Engineer: The target is the enzyme UDP-2-acetamido-3-amino-2,3-dideoxy-D-glucuronate N-acetyltransferase, or possibly one domain of it.

Its sequence is: MIRIHPTADVSPRAVIGEGTSIWHQCQVREGAHIGEQCILGKNVYVDFDVQIGSRVKIQNNCSVYHGATLEDGVFLGPHVVLTNDLYPRAINPDGSLKGNDDWEVGPVRICYGAAVGARSVILPGVTVGRFALVGAGAVVTRDVPDHGIVVGCPARLIGYACACGHRLQPDEAGVLACPRCGTAYPGLPLEGE

The starting minibinder, 83 residues long, is: GSSEMQELKREEAEWAINQYEEGGGKESGILALLLMVDVEEIVRVLIERGDKELLRASLEVLREYPDFPEFEEPIRMIEEYLN

Modelled complex:
Amino acid sequence: MIRIHPTADVSPRAVIGEGTSIWHQCQVREGAHIGEQCILGKNVYVDFDVQIGSRVKIQNNCSVYHGATLEDGVFLGPHVVLTNDLYPRAINPDGSLKGNDDWEVGPVRICYGAAVGARSVILPGVTVGRFALVGAGAVVTRDVPDHGIVVGCPARLIGYACACGHRLQPDEAGVLACPRCGTAYPGLPLEGE
Amino acid sequence: GSSEMQELKREEAEWAINQYEEGGGKESGILALLLMVDVEEIVRVLIERGDKELLRASLEVLREYPDFPEFEEPIRMIEEYLN
Repeated sequence: MIRIHPTADVSPRAVIGEGTSIWHQCQVREGAHIGEQCILGKNVYVDFDVQIGSRVKIQNNCSVYHGATLEDGVFLGPHVVLTNDLYPRAINPDGSLKGNDDWEVGPVRICYGAAVGARSVILPGVTVGRFALVGAGAVVTRDVPDHGIVVGCPARLIGYACACGHRLQPDEAGVLACPRCGTAYPGLPLEGE
Repeated sequence: GSSEMQELKREEAEWAINQYEEGGGKESGILALLLMVDVEEIVRVLIERGDKELLRASLEVLREYPDFPEFEEPIRMIEEYLN
């Protein structure tokens, strides 16, 4: 069952998957695609043609602007902004108001299972890798590697996390592995490299 | 202003802790709990709740990042409370 709160404004041209809940005051624009079993908190904005997978949780007051892709299993904490204007100005150099053809989209991708903490800003064109963790209040200016843990403004890499949630550590062979579940990640670089 | 921002951080921290507990309170979720909202505020709420078990587990996680200045004050707060 799809559940849309009466105060939400969901375009009839949006596609909403089974089991998805869309709460108070949300707006979902035309052409947006939201998969199955998602939860959109109150006052979430989903722009036209945005692609959101399944089992995604978007907490209150997030803005997901045009060009964004959220893969399956993504978590966005409250007040997260995914920005998209590579060279933002309201006016052209001659002083005229910029129109739809006067700016460039920098698409943002949040990959499978990644989590973005409250009040983070993701700059245009950034990819946040699979199972990455973005700390609250971060300003993410560059791509985040798969499983990467980034914090701060500008965000910086401080480690890697297992899909299970625990911090990865080098084993005896120097391969990042989870000390709790034993899963090894031989493709991940050592921290700071 | 700034008092409204502090109240929002408090509400986010309380919400996050409640969600963590409702999800089973698993050890694998502690890193995410500490990173998804303001870590200092998480610690303040846990101290006010007297949740020594979660504070000890959180301290272990925070100590894995000795070169991260944002964790210094939360660590100090927990150590002072538990001792």

Where does it sit?

Analyst: On a surface of strands and loops. The target offers nonpolar side chains at F75, L133, I149, V151 and I158, accessible backbone at A118 and A136, and positive charges at R119, R156 and R167. Every structure and outcome here is a computed prediction, with no laboratory measurement behind it. Each mutant is compared with the working design, the best one so far.

Engineer: Binder loop residue V37 grazes target A118 and A136, while F68 rests against V151, R156 and I158. After V37L+F68Y, does the binder attach better?

Analyst: No, it is predicted to attach less well. The mutant has no reliable placement, so contacts cannot show which edit is responsible.

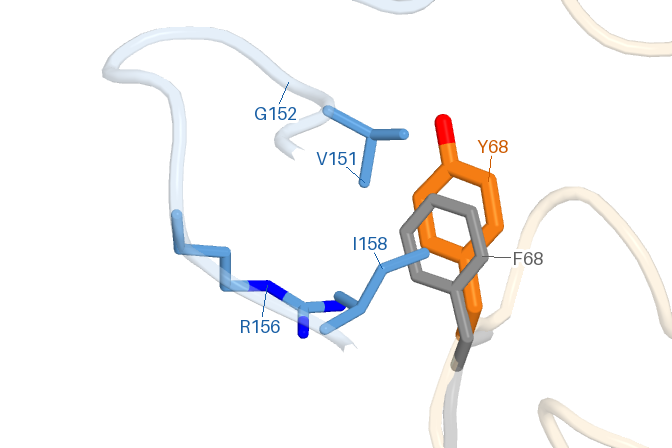
F68Y is shown near target V151, G152, R156 and I158, with the old side chain gray, the new one orange and target residues blue. Only one of the repeated predictions is pictured each time, with dashes for its possible hydrogen bonds; the discussion ignores those that don't recur across predictions.

Engineer: Binder K9, in helix 1, lies near target R119, another positive charge. Is K9A positive, negative or null for affinity?

Analyst: Null, by prediction. Alanine only brushes R119, and removing the charge brings no clear benefit, which suggests any repulsion costs little.

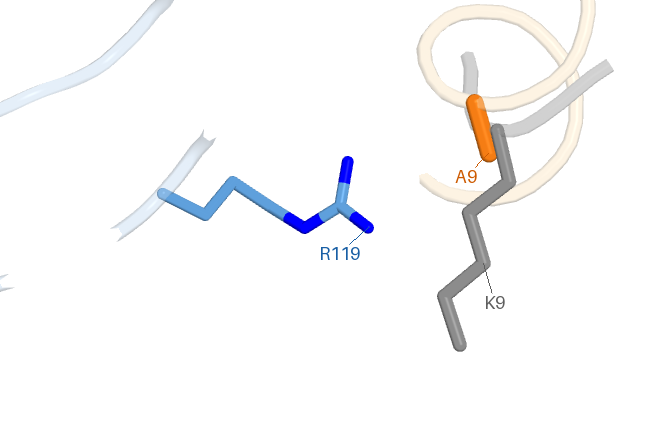
K9A is shown beside target R119.

Engineer: In binder helix 2, L35 contacts target L133 and G135, and M36 contacts F75, A115 and G117. Their backbones hydrogen-bond to target A136 and A118, respectively. What happens with L35Q+M36F?

Analyst: Predicted binding deteriorates, and the binder's position becomes uncertain. Polar glutamine may suit the nonpolar patch poorly, or the rigid ring may not fit where methionine does.

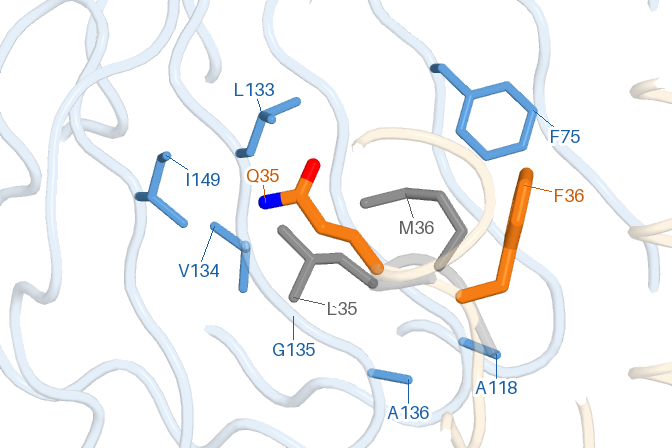
L35Q+M36F is laid onto the earlier design's pose, near target F75, A118, L133 and A136.

Engineer: Binder W15, in helix 1, leans on target Q59 and F75, and F68 on V151, R156 and I158. Would I regret ordering W15H+F68Y?

Analyst: Not really; modelled binding is about unchanged. Histidine hydrogen-bonds to target Q59, and tyrosine keeps only V151. The new bond may offset lost packing, or neither original ring may matter much.

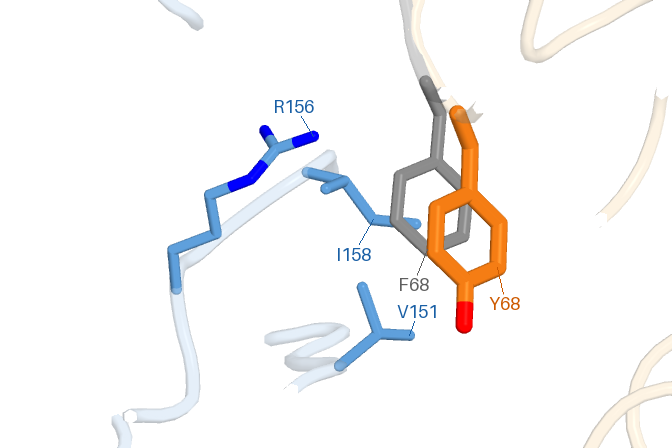
F68Y is shown with target V151, R156 and I158.

Engineer: In helix 2, binder S28 touches target H166 and makes a backbone hydrogen bond with it, while G29 has no lasting contact. Does S28D+G29E enhance binding?

Analyst: No, it reduces predicted binding and leaves no dependable arrangement to inspect. Adding acids directly after binder E27 might strain the helix through charge repulsion.

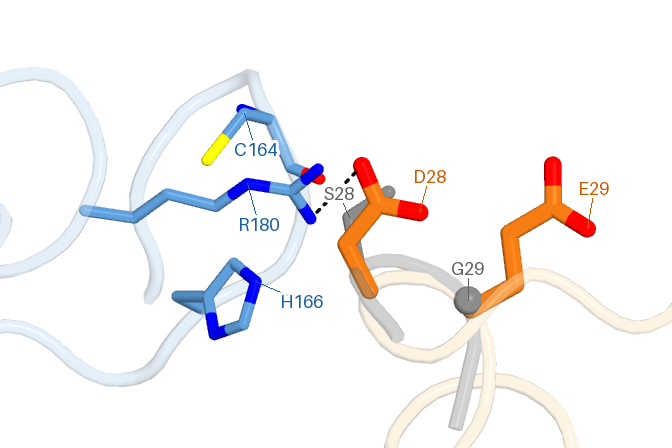
S28D+G29E is shown near target C164, H166 and R180.

Engineer: Binder loop residue Y65 lies against target I158 and R167, and V37 skims A118 and A136. With V37A+Y65F as the only difference, would binding remain the same?

Analyst: No, it is predicted to increase greatly, and this becomes the working design. F65 keeps both contacts and adds target I149, while A37 just grazes A136. Binder L8 also meets target R119, and E12 meets A118. Losing the hydroxyl plausibly lets the ring settle into nonpolar surroundings, though either edit could contribute.

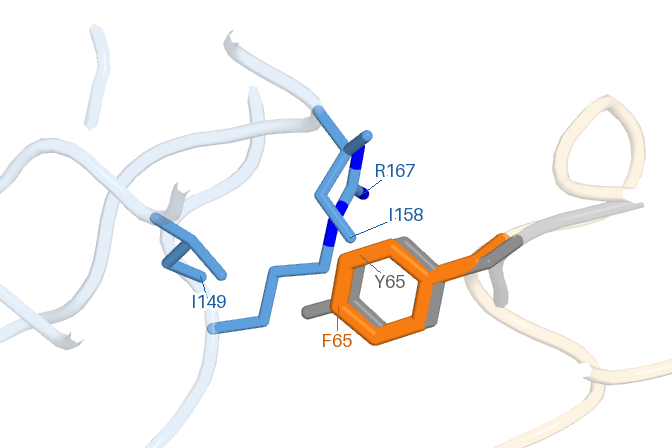
Y65F is shown among target I149, I158 and R167.

Engineer: Binder F68 still covers target V151, R156 and I158. After F68R, does the binder attach better?

Analyst: Yes, it attaches better in the prediction, so the edit is kept. Arginine retains only I158. In helix 5, binder F71 gains target I158, and E70 trades its R156 salt bridge for contact with V151. Removing the ring may let that helix move closer.

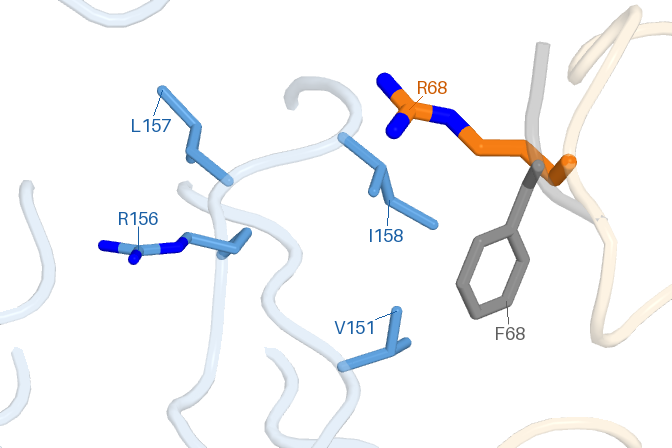
F68R is shown with target V151, R156, L157 and I158.

Engineer: Binder L35 sits on target L133 and G135, and M36 spans F75 and A115 through G117. How do you rate L35F+M36I for affinity?

Analyst: Strongly negative, as computed, with no trustworthy placement. A bulky ring and a side chain branched near its base may disturb the close approach that the backbone hydrogen bonds need.

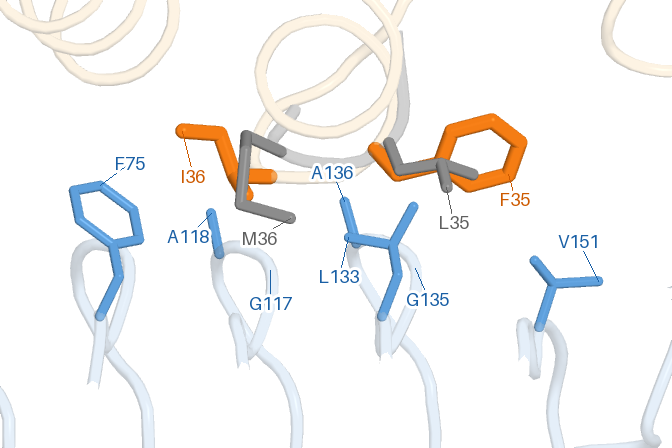
L35F+M36I is shown near target F75, A118, L133 and A136.

Engineer: Binder I30, in helix 2, has no stable target contact, and R68 touches target I158. What happens with I30L+R68V?

Analyst: Binding is expected to improve, and both edits carry forward. V68 holds I158, and L30 makes no steady contact. Binder E70 regains its salt bridge to target R156 and leaves V151, while L31 loses R167. Removing a positive charge near R156 may help, but so might L30, acting within the binder.

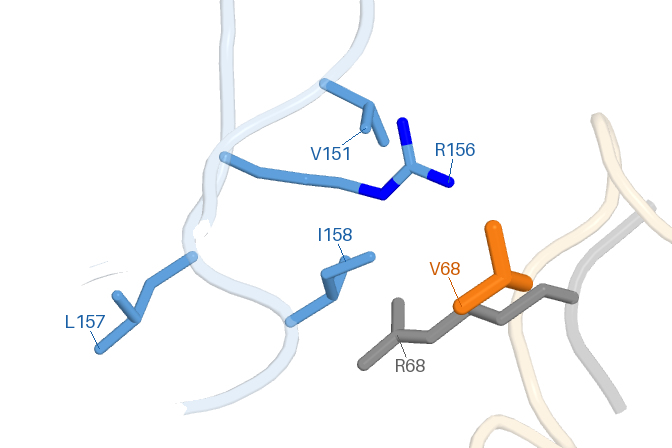
R68V is shown with target V151, R156, L157 and I158.

Engineer: Binder E12, in helix 1, touches target A118 and forms a salt bridge with R119. F65 meets I149, I158 and R167. Would I regret E12W+F65W?

Analyst: Probably; predicted binding gets worse. W12 adds target P78 and H79 but cannot keep the salt bridge, and binder K9 loses its contact with R119. W65 adds a hydrogen bond to target I158's backbone, and E64 pairs with R167. The lost charge pair or the extra bulk may outweigh those gains.

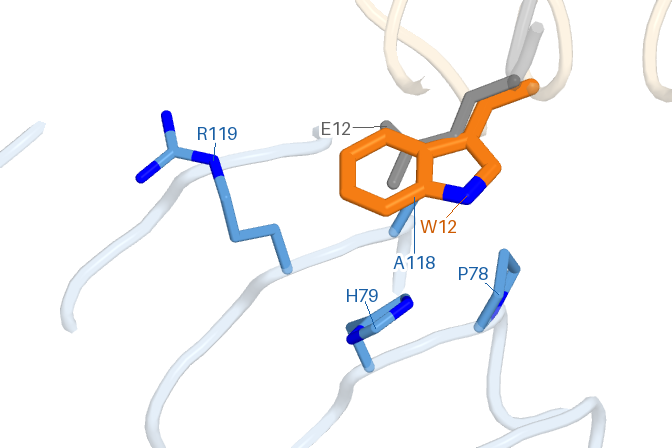
E12W is shown near target P78, H79, A118 and R119.

Engineer: Binder Y20, in helix 1, has no persistent target contact, while M36 lies along target F75 and A115 through G117. Does Y20A+M36F enhance binding?

Analyst: No, it sharply reduces modelled binding. F36 keeps F75 and the backbone bond to A118 but loses A115 through G117, a stretch that flexible methionine probably follows better. A20 makes no steady contact, though it could affect the binder's fold.

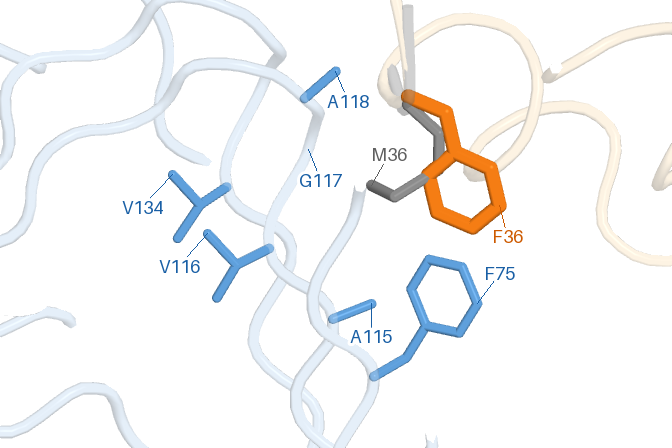
M36F is shown with target F75, A115 through A118, and V134.

Engineer: Binder K9 rests on target R119, and L35 on L133 and G135. With K9W+L35W, would binding remain the same?

Analyst: No, it is predicted to decrease greatly, and no convincing complex forms. Tryptophan may be too large for leucine's place, though K9W could share the blame.

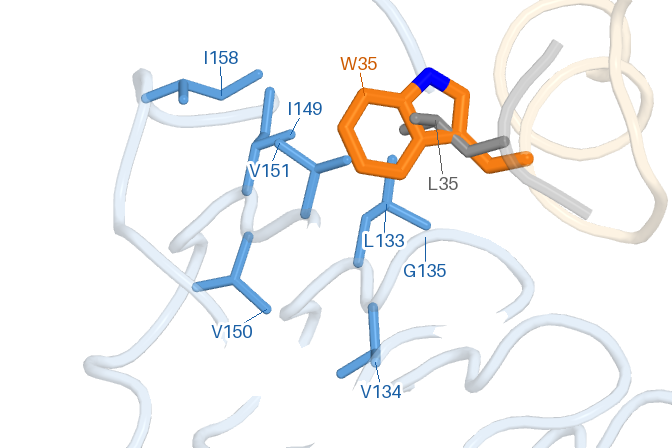
L35W is shown near target L133, G135, I149 and V151.

Engineer: In helix 2, binder E27 touches target H166 and forms a salt bridge with R180, while L33 has no regular partner. After E27P+L33M, does the binder attach better?

Analyst: No, it is expected to attach about as before. Proline only brushes H166 and R180, and M33 gains no steady contact. That salt bridge therefore seems dispensable.

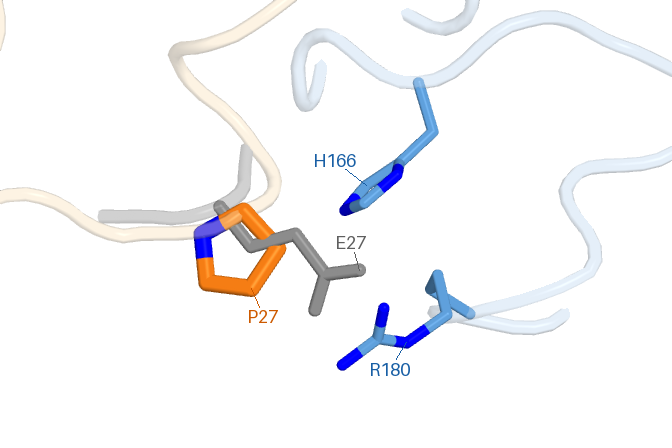
E27P is shown beside target H166 and R180.

Engineer: Binder F65 nestles against target I149, I158 and R167. Is F65V positive, negative or null?

Analyst: Negative for predicted affinity. Valine keeps I158 and R167 but loses I149, and target R167 exchanges contact with binder E64 for L31. This single edit suggests the position needs reach as well as nonpolar character.

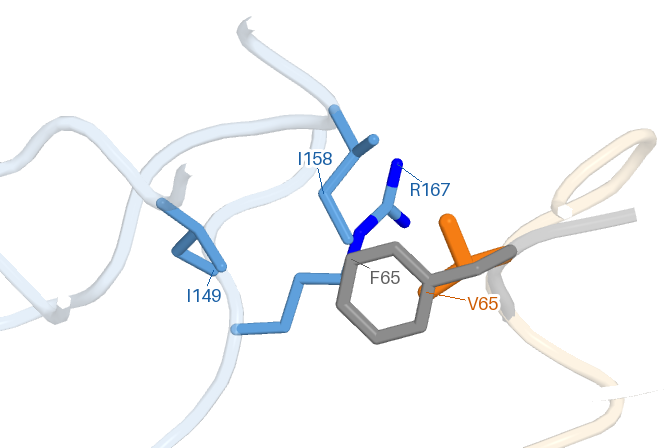
F65V is shown among target I149, I158 and R167.

Engineer: With binder F65 on those same residues and K9 on target R119, would I regret K9W+F65Y?

Analyst: Probably; computed binding gets much worse. Both new side chains keep their predecessors' partners, so the contacts don't explain it. A hydroxyl in nonpolar surroundings may be costly, consistent with V37A+Y65F, but K9W is never tested alone.

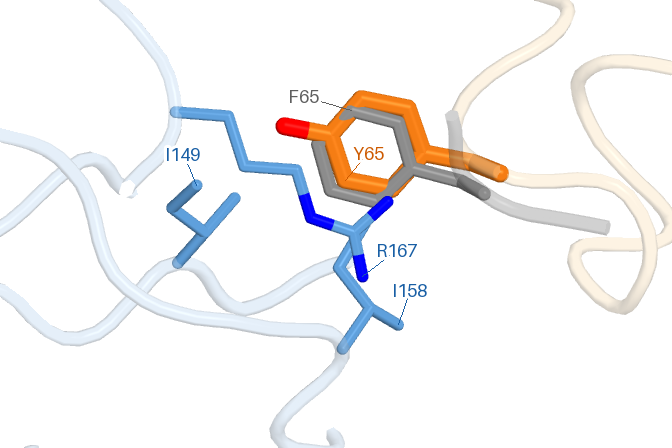
F65Y is shown with target I149, I158 and R167.

Engineer: Binder M36 contacts target F75 and A115 through G117, and A37 lightly touches A136. Does M36L+A37H enhance binding?

Analyst: No, it greatly reduces predicted binding. Leucine loses V116, and histidine still only grazes A136. Binder D38 replaces E12 in the salt bridge with target R119, W15 loses F75, and L35 loses G135. Either edit may shift how the whole binder sits.

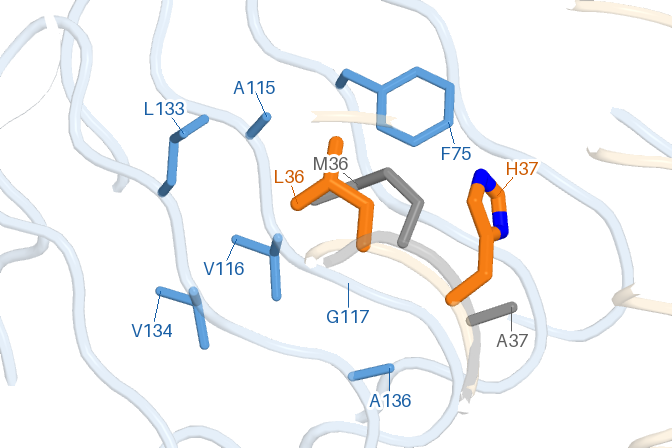
M36L+A37H is shown near target F75, A115 through G117, and A136.

Engineer: Binder W15 now lies against target Q59, F75 and P78, and S28 against H166. Does W15I+S28N enhance binding?

Analyst: No, modelled binding is essentially unaltered. I15 has no lasting contact, but N28 keeps H166 and hydrogen-bonds to target C164's backbone, while binder Q19 bonds to Q59. These may compensate, or the tryptophan may contribute little.

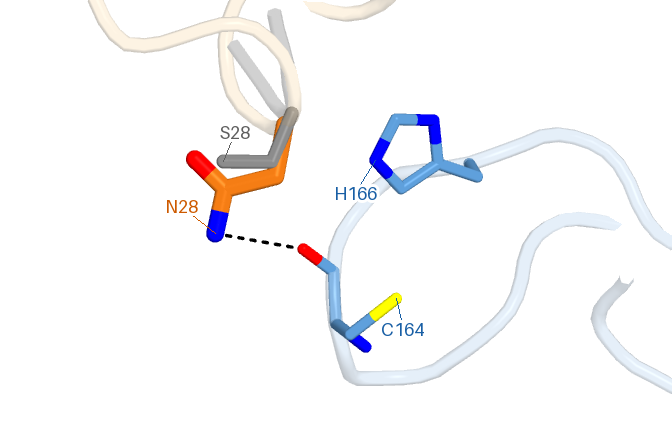
S28N is shown beside target C164 and H166.

Engineer: Which design ranks highest overall?

Analyst: The working design carrying I30L+V37A+Y65F+F68V relative to the start. It is predicted to bind far better than the starting design, with a confidently modelled interface.

Its sequence is: GSSEMQELKREEAEWAINQYEEGGGKESGLLALLLMADVEEIVRVLIERGDKELLRASLEVLREFPDVPEFEEPIRMIEEYLN

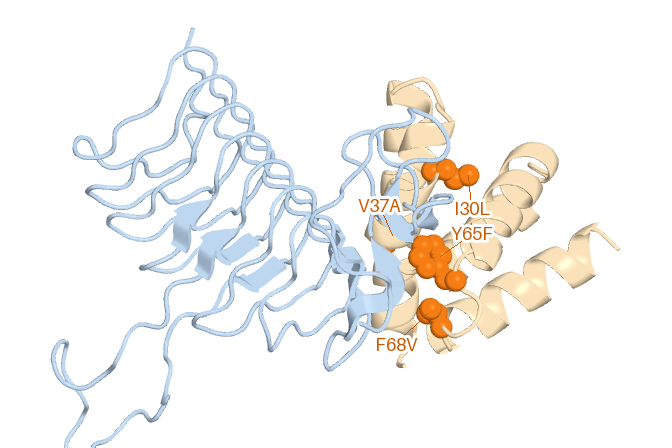
The final complex is shown with the target pale blue, the binder pale orange and side chains that differ from the start as orange spheres.

Engineer: What does this target want from a binder?

Analyst: The predictions favor leucine at binder position 35 and methionine at 36, fitting closely while their backbones bond to target A136 and A118. Every mutant altering either fares worse, although each carries two edits. They also favor phenylalanine at 65, reaching target I149 and I158. Alanine at 37, valine at 68 and leucine at 30 accompany gains, without individual credit.

Around that core, the favored design pairs binder E12 and E70 with target R119 and R156. Binder positions 15 and 27 appear tolerant, and 9 accepts alanine. The predictions argue against bulky or polar replacements at 35, rings or branching at 36, larger residues at 37 and paired acids at 28 and 29. At 65, they disfavor a shorter side chain, and probably also a larger ring or an added hydroxyl.